# Nanobody mutations at the interface with a HicB family antitoxin

The target is a type II toxin-antitoxin system HicB family antitoxin from Desulfuromonadia.

Target sequence: MSTYRYPYSITCDEAGFYLVKFPDLHGAATDGKTREEALAEAEDCLAEAVAGYLVRRERVPESTYTDGDAFVSLDPLLATKAALNNAMLDAGLTRTDLAARLGVDEKIVRRLLDPKHQSHIRAVLHAAALLGLKAEVRFERAA

Starting nanobody, numbered sequentially along the chain: QVQLQESGGGLVQAGGSLRLSCAASGNISQIFHLGWYRQAPGKEREFVAAINRNGETNYADSVKGRFTISRDNAKNTVYLQMNSLKPEDTAVYYCASSSGDYWGQGTQVTVSS

The predicted pose of the binder on its target:
């Protein structure tokens, strides 16, 4: 079961800056002059780190989130692209292989996996479903 | 691996100015902010000023209004403009990275009365 809720740490160092780190993602960190400013940047920081894995065609690391962790939730479209990317890697499928299964040109698959392309989430979910993925969306009240 | 190289230290009269530079090289993607620290003989090291990637700054109270930290991202270099220098500013000034992981070797600043 994959979750796109990533735990983070936040610390204040001697210089008085707050550093947010996502231990599950290589080099995923940001800072701010206040705790609030550092946390305000954390969503974009997480998204950029995940986008880096997609650009490099690498497996997006699984979250180690457990109950009680401070966390940030990944943008839903980007999370769906991460799930598709990892499912393709696990199955040993190329973009051309997936395009054949979808009945589309390979450039369509390239866009589905491109973190910067504003894909319709339904299209990415359809591709993921062909690889045996089911998605759930959970809404919780903000703390 | 990150290397930090300070320069610009020297001897200056009270009321004078100096500009220190800290050039960063190596795996600089691991640096979120750079800062200046100083240590006078027989005293503990103290924070002076720091600047992050977004250009936000922090200053020790003792230098506010007299020192200005700035950065040149193209050169991966941070500058400390020190104005209205006082004899109590005499110290070895060190450049250091976020969380204190990397330090330069220091540059001497001496302010004569």
């Amino acid at each position: 079961m994959s979750t796109y809720r990533y735990p983070y740490s936040i610390t204040c160092d001697e210089a008085g800056f707050y550093l947010v780190k996502f231990p599950d993602l290589h080099g995923a960190a940001t800072d701010g002059k206040t705790r609030e400013e550092a946390l305000a940047e954390a969503e974009d920081c997480l998204a950029e780190a995940v986008a880096g894995y997609l650009v490099r065609r690498e497996r997006v690391p699984e979250s180690t989130y457990t109950d009680g962790d401070a966390f940030v939730s990944l943008d839903p479209l980007l999370a769906t692209k991460a799930a598709l990317n990892n499912a393709m890697l696990d199955a040993g499928l190329t973009r051309t292989d997936l395009a054949a299964r979808l009945g589309v040109d390979e450039k369509i698959v390239r866009r589905l996996l491109d973190p910067k392309h504003q894909s319709h989430i339904r299209a990415v979910l359809h591709a993921a479903a062909l690889l045996g993925l089911k998605a759930e969306v959970r809404f919780e009240r903000a703390a | 691996q990150v290397q930090l190289q300070e320069s610009g230290g020297g001897l200056v009269q009270a009321g004078g100015s100096l500009r220190l530079s800290c050039a960063a090289s190596g795996n600089i993607s691991q640096i979120f902010h750079l800062g200046w620290y100083r240590q006078a003989p027989g005293k503990e090291r103290e924070f002076v000023a720091a600047i992050n990637r977004n250009g936000e700054t922090n200053y020790a109270d003792s230098v506010k209004g007299r020192f200005t930290i700035s950065r040149d991202n193209a050169k991966n270099t941070v500058y400390l403009q020190m104005n209205s220098l006082k004899p109590e500013d005499t110290a070895v000034y060190y450049c250091a990275s976020s969380s204190g992981d990397y330090w330069g070797q220091g540059t001497q600043v001496t302010v004569s009365s």

All structures and binding effects described here are computed predictions that await experimental testing.

## The three CDRs around target Asp13, Phe17 and Asp31

The first mutant carries methionine in place of Phe32 in CDR1 and glycine in place of Ser99 in CDR3, and is predicted to strengthen binding. Phe32 rests against target Leu19 and Ala29, while the more flexible methionine also reaches Thr30 and Asp31. Position 99 hydrogen bonds to target Asp13 through its backbone with either residue. Neither mutation can be credited alone, and both enter the running best.

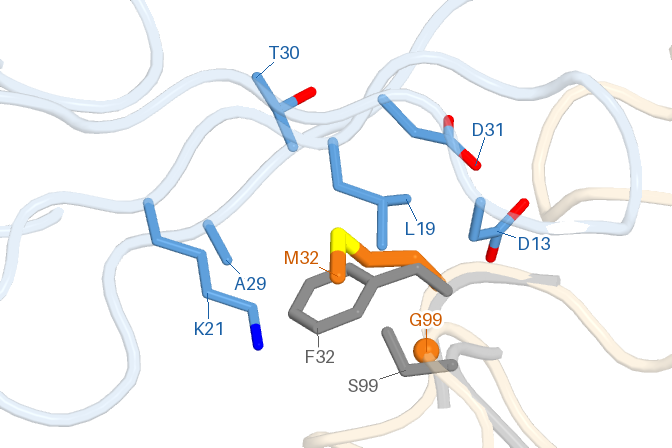
Methionine in place of Phe32 and glycine in place of Ser99, with old side chains gray, new ones orange, and target residues including Asp13, Leu19, Ala29 and Asp31 blue. Dashes in these pictures mark polar contacts in a single prediction; only those that persist from model to model count as bonds in the text.

Glycine in place of Asn52 in CDR2 is predicted to weaken binding. The asparagine lies against target Phe17 and hydrogen bonds to target Asp31, whereas glycine only grazes the ring. Binder Arg53 gains a salt bridge to Asp31, but this apparently does not make up for the missing side chain.

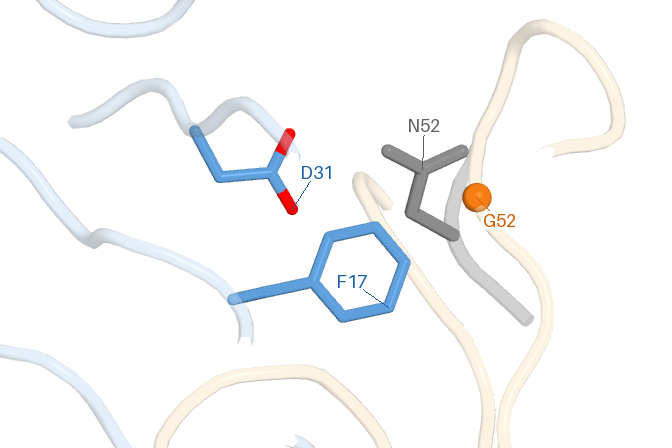
Glycine in place of Asn52, beside target Phe17 and Asp31.

Combining phenylalanine in place of His33 in CDR1 with tyrosine in place of Glu56 in CDR2 is predicted to weaken binding greatly. Phe33 touches target Asp13, Ala15 and Phe17 but cannot reproduce the histidine's hydrogen bond to Asp13. Tyr56 stays against target Lys33 and adds contact with Phe17. The backbone hydrogen bonds from binder Thr57 to Lys33 and binder Gly99 to Asp13 disappear, suggesting that one or both rings disturb the wider fit.

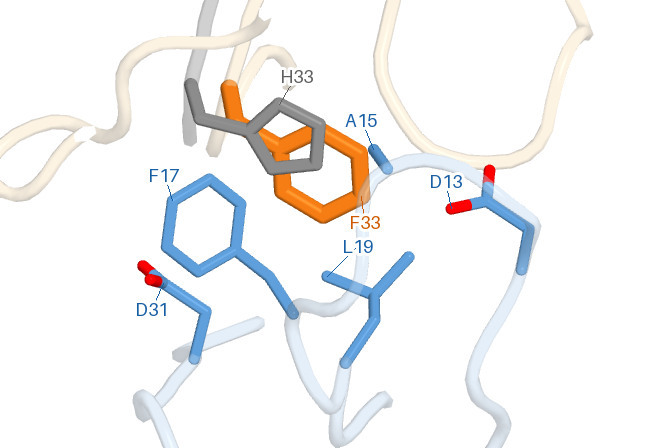
Phenylalanine in place of His33, with target Asp13, Ala15, Phe17, Leu19 and Asp31.

In CDR3, lysine in place of Ser98 is predicted to weaken binding. The small serine sits against target Leu19, while lysine finds no stable partner, and neighboring Gly99 loses its backbone bond to target Asp13. A long, charged side chain seems poorly suited to this spot beside a hydrophobic residue.

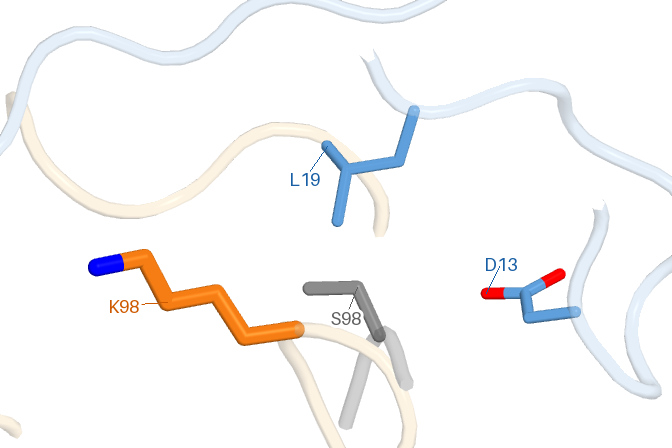
Lysine in place of Ser98, near target Asp13 and Leu19.

A mutant with aspartate in place of Asn52 is predicted to weaken binding. Contact with target Phe17 survives, but the amide that bonded to target Asp31 becomes a carboxylate next to another negative charge. Because the two side chains are nearly the same size, the likely cause is the exchange of a hydrogen bond for repulsion.

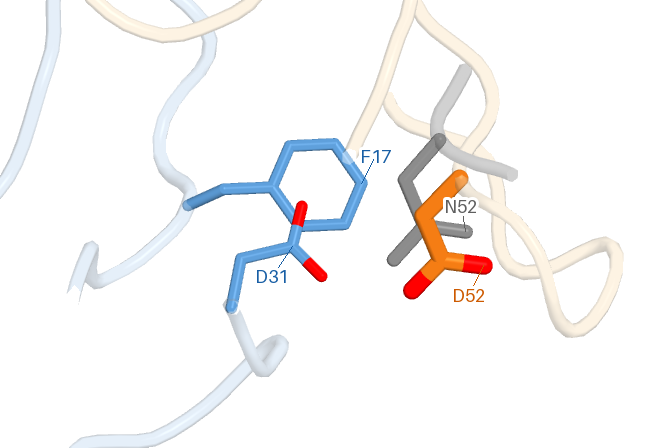
Aspartate in place of Asn52, with target Phe17 and Asp31.

Leucine in place of His33 is predicted to weaken binding relative to the running best. It preserves contact with target Phe17 but cannot hydrogen bond to target Asp13. Binder Met32 also loses touch with target Leu19 and Asp31, as does binder Ala50 with Phe17. New contacts from binder Glu56 to Phe17 and binder Asn58 to target Lys33 do not compensate, so hydrophobic contact alone appears insufficient at position 33.

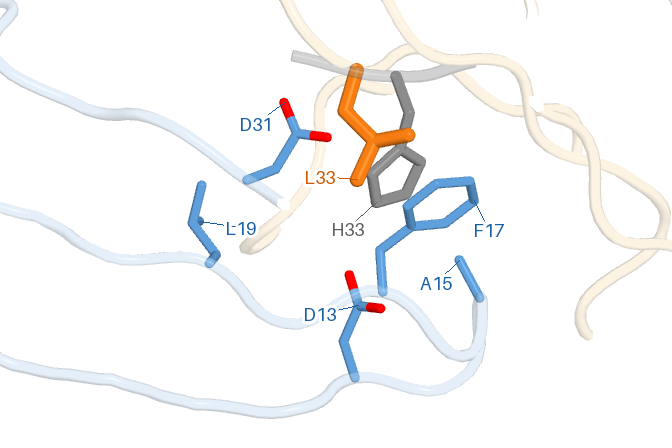
Leucine in place of His33, among target Asp13, Ala15, Phe17, Leu19 and Asp31.

Together, tyrosine in place of His33 and methionine in place of Ser98 are predicted to weaken binding sharply. Tyrosine keeps a hydrogen bond to target Asp13 and lies against Phe17 and Asp31, but methionine makes only marginal contact with target Leu19. Binder Met32 loses its contact with Asp31, and binder Gly99 its backbone bond to Asp13. Added bulk may unsettle these neighbors, although the share of each mutation is unknown.

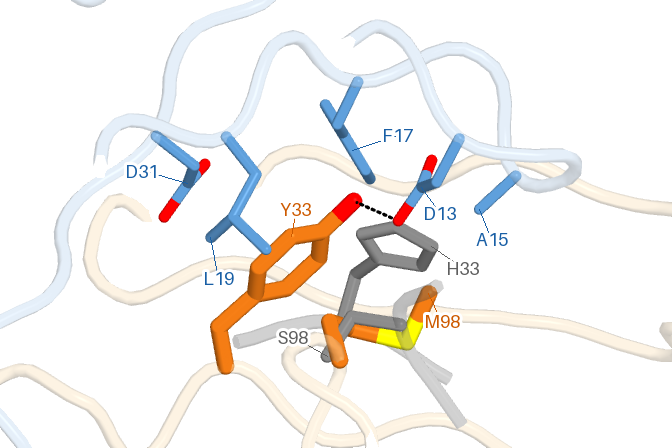
Tyrosine in place of His33 and methionine in place of Ser98, with target Asp13, Phe17, Leu19 and Asp31.

The next mutant, with glutamine in place of Met32 and tyrosine in place of Asn52, is predicted to weaken binding greatly. In the running best, Met32 covers target Leu19 and Ala29 through Asp31, while Asn52 touches target Phe17 and bonds to Asp31. The mutant cannot be placed reliably on the target, so its contacts offer no explanation.

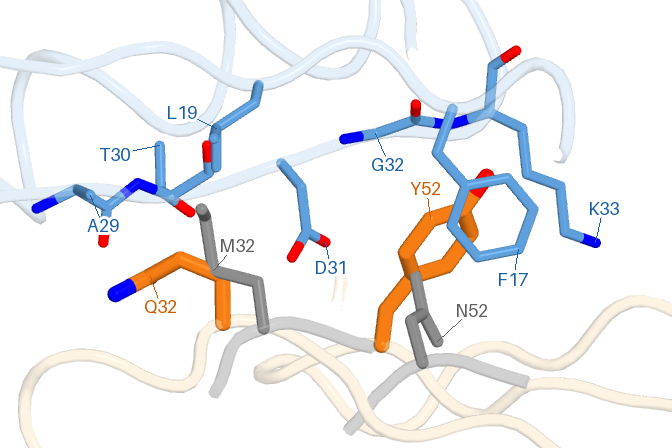
Glutamine in place of Met32 and tyrosine in place of Asn52, with target Phe17, Leu19 and Ala29 through Lys33.

## CDR1 and CDR2 along the target's Ala29 to Gly32 strand and nearby helix

Arginine in place of Asn54 in CDR2 is predicted to strengthen binding. The asparagine has no consistent target contact. Arginine forms salt bridges with target Asp31 on the strand and Glu41 on the helix, lies against Glu41, and hydrogen bonds to the Asp31 backbone. Its length and positive charge appear to suit an acidic patch that the shorter residue leaves unused. Arg54 joins Met32 and Gly99 in the running best.

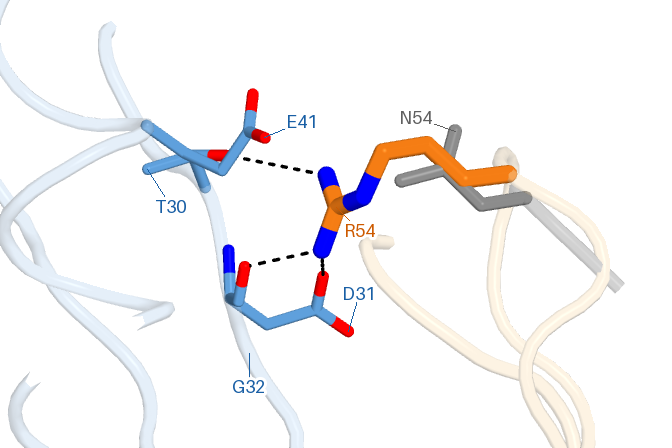
Arginine in place of Asn54, with target Thr30, Asp31, Gly32 and Glu41.

In CDR1, proline in place of Met32 is predicted to strengthen binding. It touches the same target residues as methionine: Leu19, Ala29, Thr30 and Asp31. The gains lie elsewhere, as binder His33 adds a hydrogen bond to Asp31 and binder Asp101 forms a salt bridge with target Lys21. The compact ring may hold the loop in a favorable shape while preserving nonpolar contact. Pro32 is carried forward.

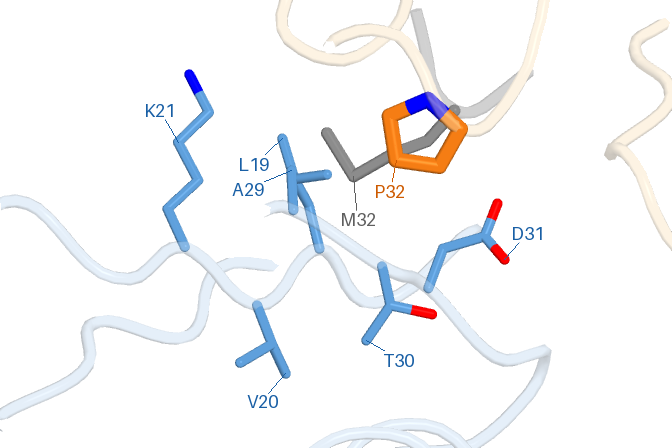
Proline in place of Met32, with target Leu19 through Lys21 and Ala29 through Asp31.

With methionine in place of Glu56, predicted binding is essentially unchanged. Methionine keeps the contact with target Lys33, adds one with target Phe17 and removes a negative charge near target Glu37. These changes look favorable, and the contacts do not explain why they bring no benefit. The running best retains Glu56.

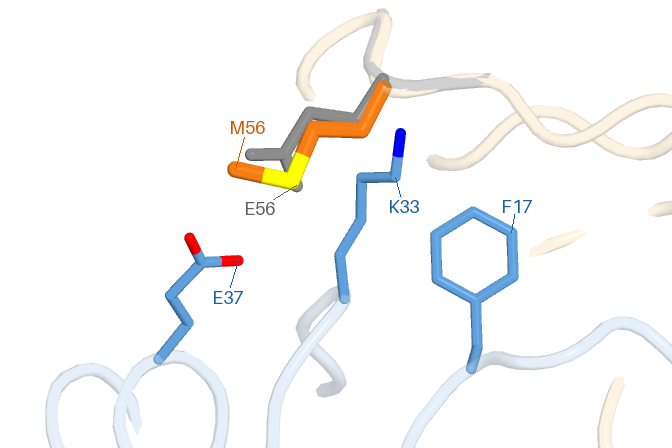
Methionine in place of Glu56, near target Phe17, Lys33 and Glu37.

Tyrosine in place of Arg54, paired with tyrosine in place of Ser98, is predicted to weaken binding by a wide margin. Tyr54 merely brushes target Thr30, Asp31 and Glu41, giving up the arginine's salt bridges and hydrogen bond. Tyr98 extends from target Leu19 to Lys21 and Ala29, while binder Gln30 loses contact with target Gly27. The lost charge pairing plausibly contributes, although the two mutations are not separated.

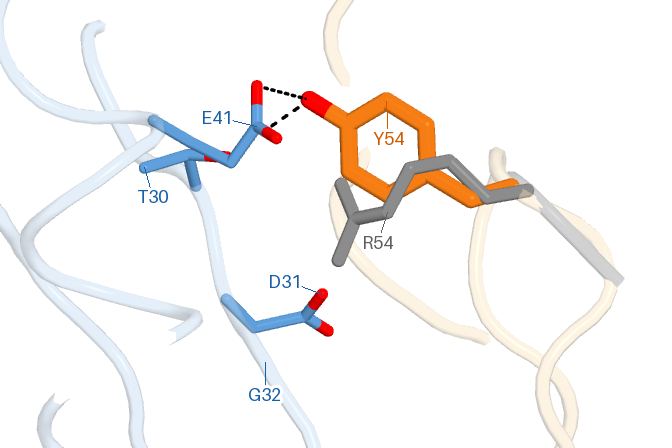
Tyrosine in place of Arg54, with target Thr30, Asp31, Gly32 and Glu41.

Glycine in place of Pro32 is predicted to weaken binding greatly. Where proline fits against target Leu19 and Ala29 through Asp31, glycine retains only a faint contact with Asp31. Binder His33 also loses its hydrogen bond to that aspartate. Glycine removes nonpolar surface and frees the backbone, and both effects may matter here.

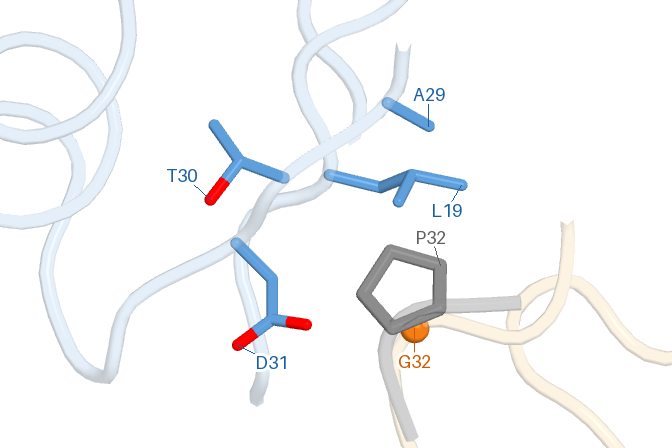
Glycine in place of Pro32, with target Leu19, Ala29, Thr30 and Asp31.

## CDR2 around target Phe17, and the flanking loops

A mutant combining valine in place of Gln30 in CDR1 with tyrosine in place of Asn52 is predicted to weaken binding severely. In the running best, Gln30 touches target Gly27, and Asn52 engages target Phe17 and Asp31. No dependable bound arrangement emerges for the mutant. Both mutants containing Tyr52 behave this way, which suggests a poor fit for the large ring, though each carries another mutation.

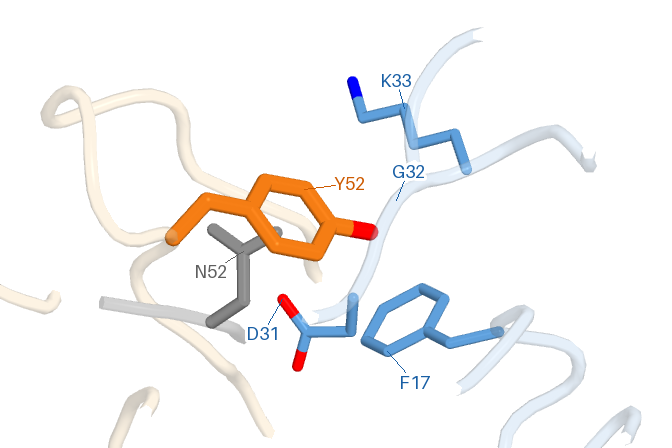
Tyrosine in place of Asn52, with target Phe17, Asp31, Gly32 and Lys33.

Within CDR2, lysine in place of Asn52 and tryptophan in place of Thr57 are predicted to weaken binding greatly. Lys52 stays against target Phe17 and Asp31, trading the hydrogen bond to Asp31 for a salt bridge. Trp57 preserves the backbone bond to target Lys33. However, binder Arg54 loses its salt bridge and hydrogen bond to Asp31 and its close packing against target Glu41. The two positive side chains may compete for the aspartate, though a cost from tryptophan cannot be excluded.

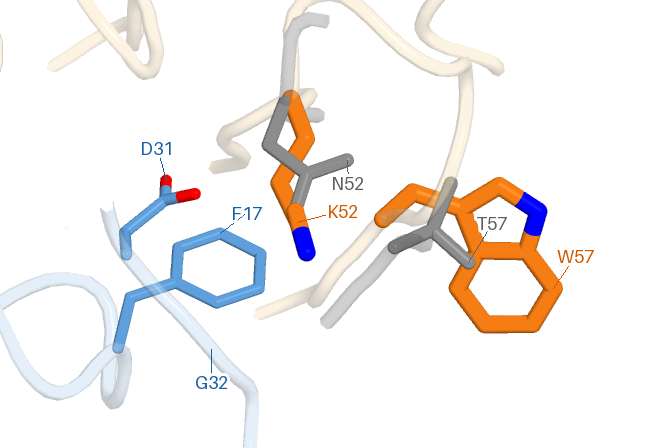
Lysine in place of Asn52 and tryptophan in place of Thr57, with target Phe17, Asp31 and Gly32.

Introducing aspartate in place of Asn58 in CDR2 along with asparagine in place of Ser98 is predicted to weaken binding sharply. Asn58 hydrogen bonds to the backbone of target Ala15 and Gly16 and rests on Phe17, while Ser98 touches target Leu19. Aspartate lacks the amide's hydrogen bond donor, but the mutant's placement is too uncertain to tie the outcome to either mutation.

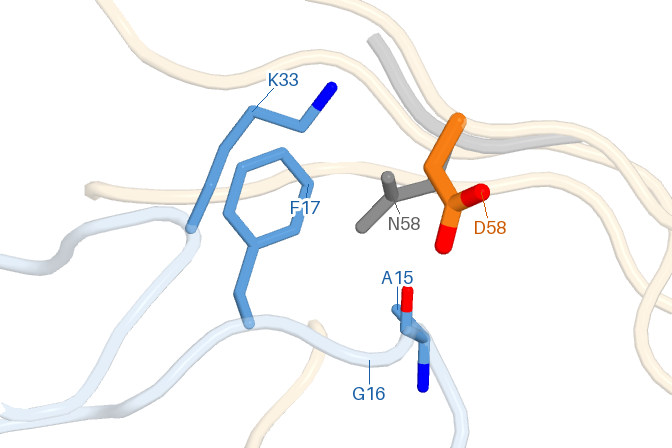
Aspartate in place of Asn58, overlaid on the earlier design's pose, with target Ala15, Gly16, Phe17 and Lys33.

Alanine in place of Asn52, together with leucine in place of Asp101 in CDR3, is predicted to weaken binding greatly. Alanine still touches target Phe17 but no longer engages target Asp31. Leucine gives up the salt bridge to target Lys21 and finds no lasting contact. Binder Glu56 gains contact with Phe17, which apparently cannot offset the combined loss of polar interactions. The running best is unchanged.

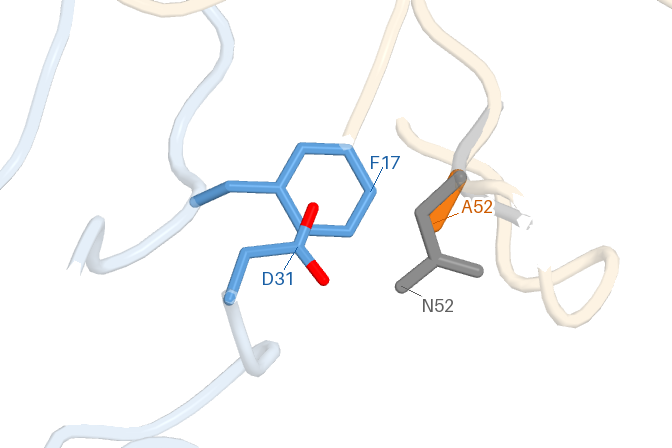
Alanine in place of Asn52, beside target Phe17 and Asp31.

## The whole interface

The best design overall has proline in place of Phe32, arginine in place of Asn54 and glycine in place of Ser99. Together these mutations are predicted to strengthen binding greatly over the starting nanobody, and the interface is modelled with confidence.

Final sequence: QVQLQESGGGLVQAGGSLRLSCAASGNISQIPHLGWYRQAPGKEREFVAAINRRGETNYADSVKGRFTISRDNAKNTVYLQMNSLKPEDTAVYYCASSGGDYWGQGTQVTVSS

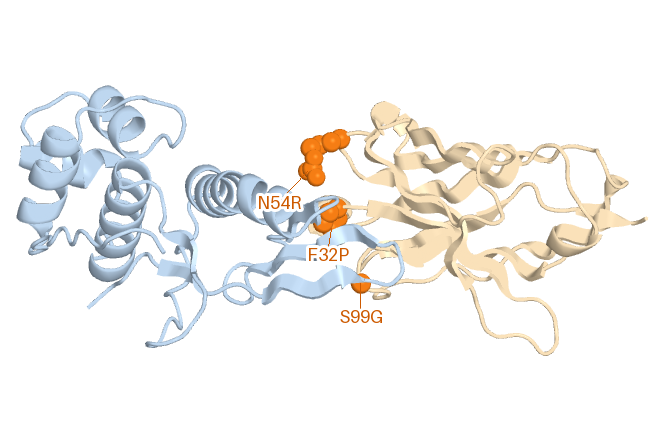
The whole final complex, with the target pale blue, the binder pale orange and the side chains that differ from the start as orange spheres.

The predictions favor a binder that meets the target's acidic residues with hydrogen bond donors and well placed positive charge, while covering target Phe17, Leu19 and Ala29. Single mutations give the clearest support for proline at binder position 32, against the target strands, and arginine at 54, spanning target Asp31 and Glu41. They also support keeping binder His33 and Asn52, modest polar side chains that touch Phe17 while bonding to the target's aspartates, and the small Ser98 beside Leu19.

Other modelled contacts are less directly tested. Binder Asn58 bonds to the backbone of target Ala15 and Gly16, the backbones of binder Thr57 and Gly99 hold target Lys33 and Asp13 respectively, and binder Asp101 pairs with target Lys21. In the nanobody framework, Tyr37 and Arg45 meet target Glu14, and Phe47 meets target Ala15. Binder position 56 accepts glutamate or methionine about equally.

The predictions argue against glycine at binder position 32 or 52, a negative charge at 52, leucine at 33 and lysine at 98. Larger residues at 33, 52 and 98 also fare poorly in paired mutations, where the cause is less certain. Overall, they favor new contacts that leave the existing bonds to target Asp13 and Asp31 intact.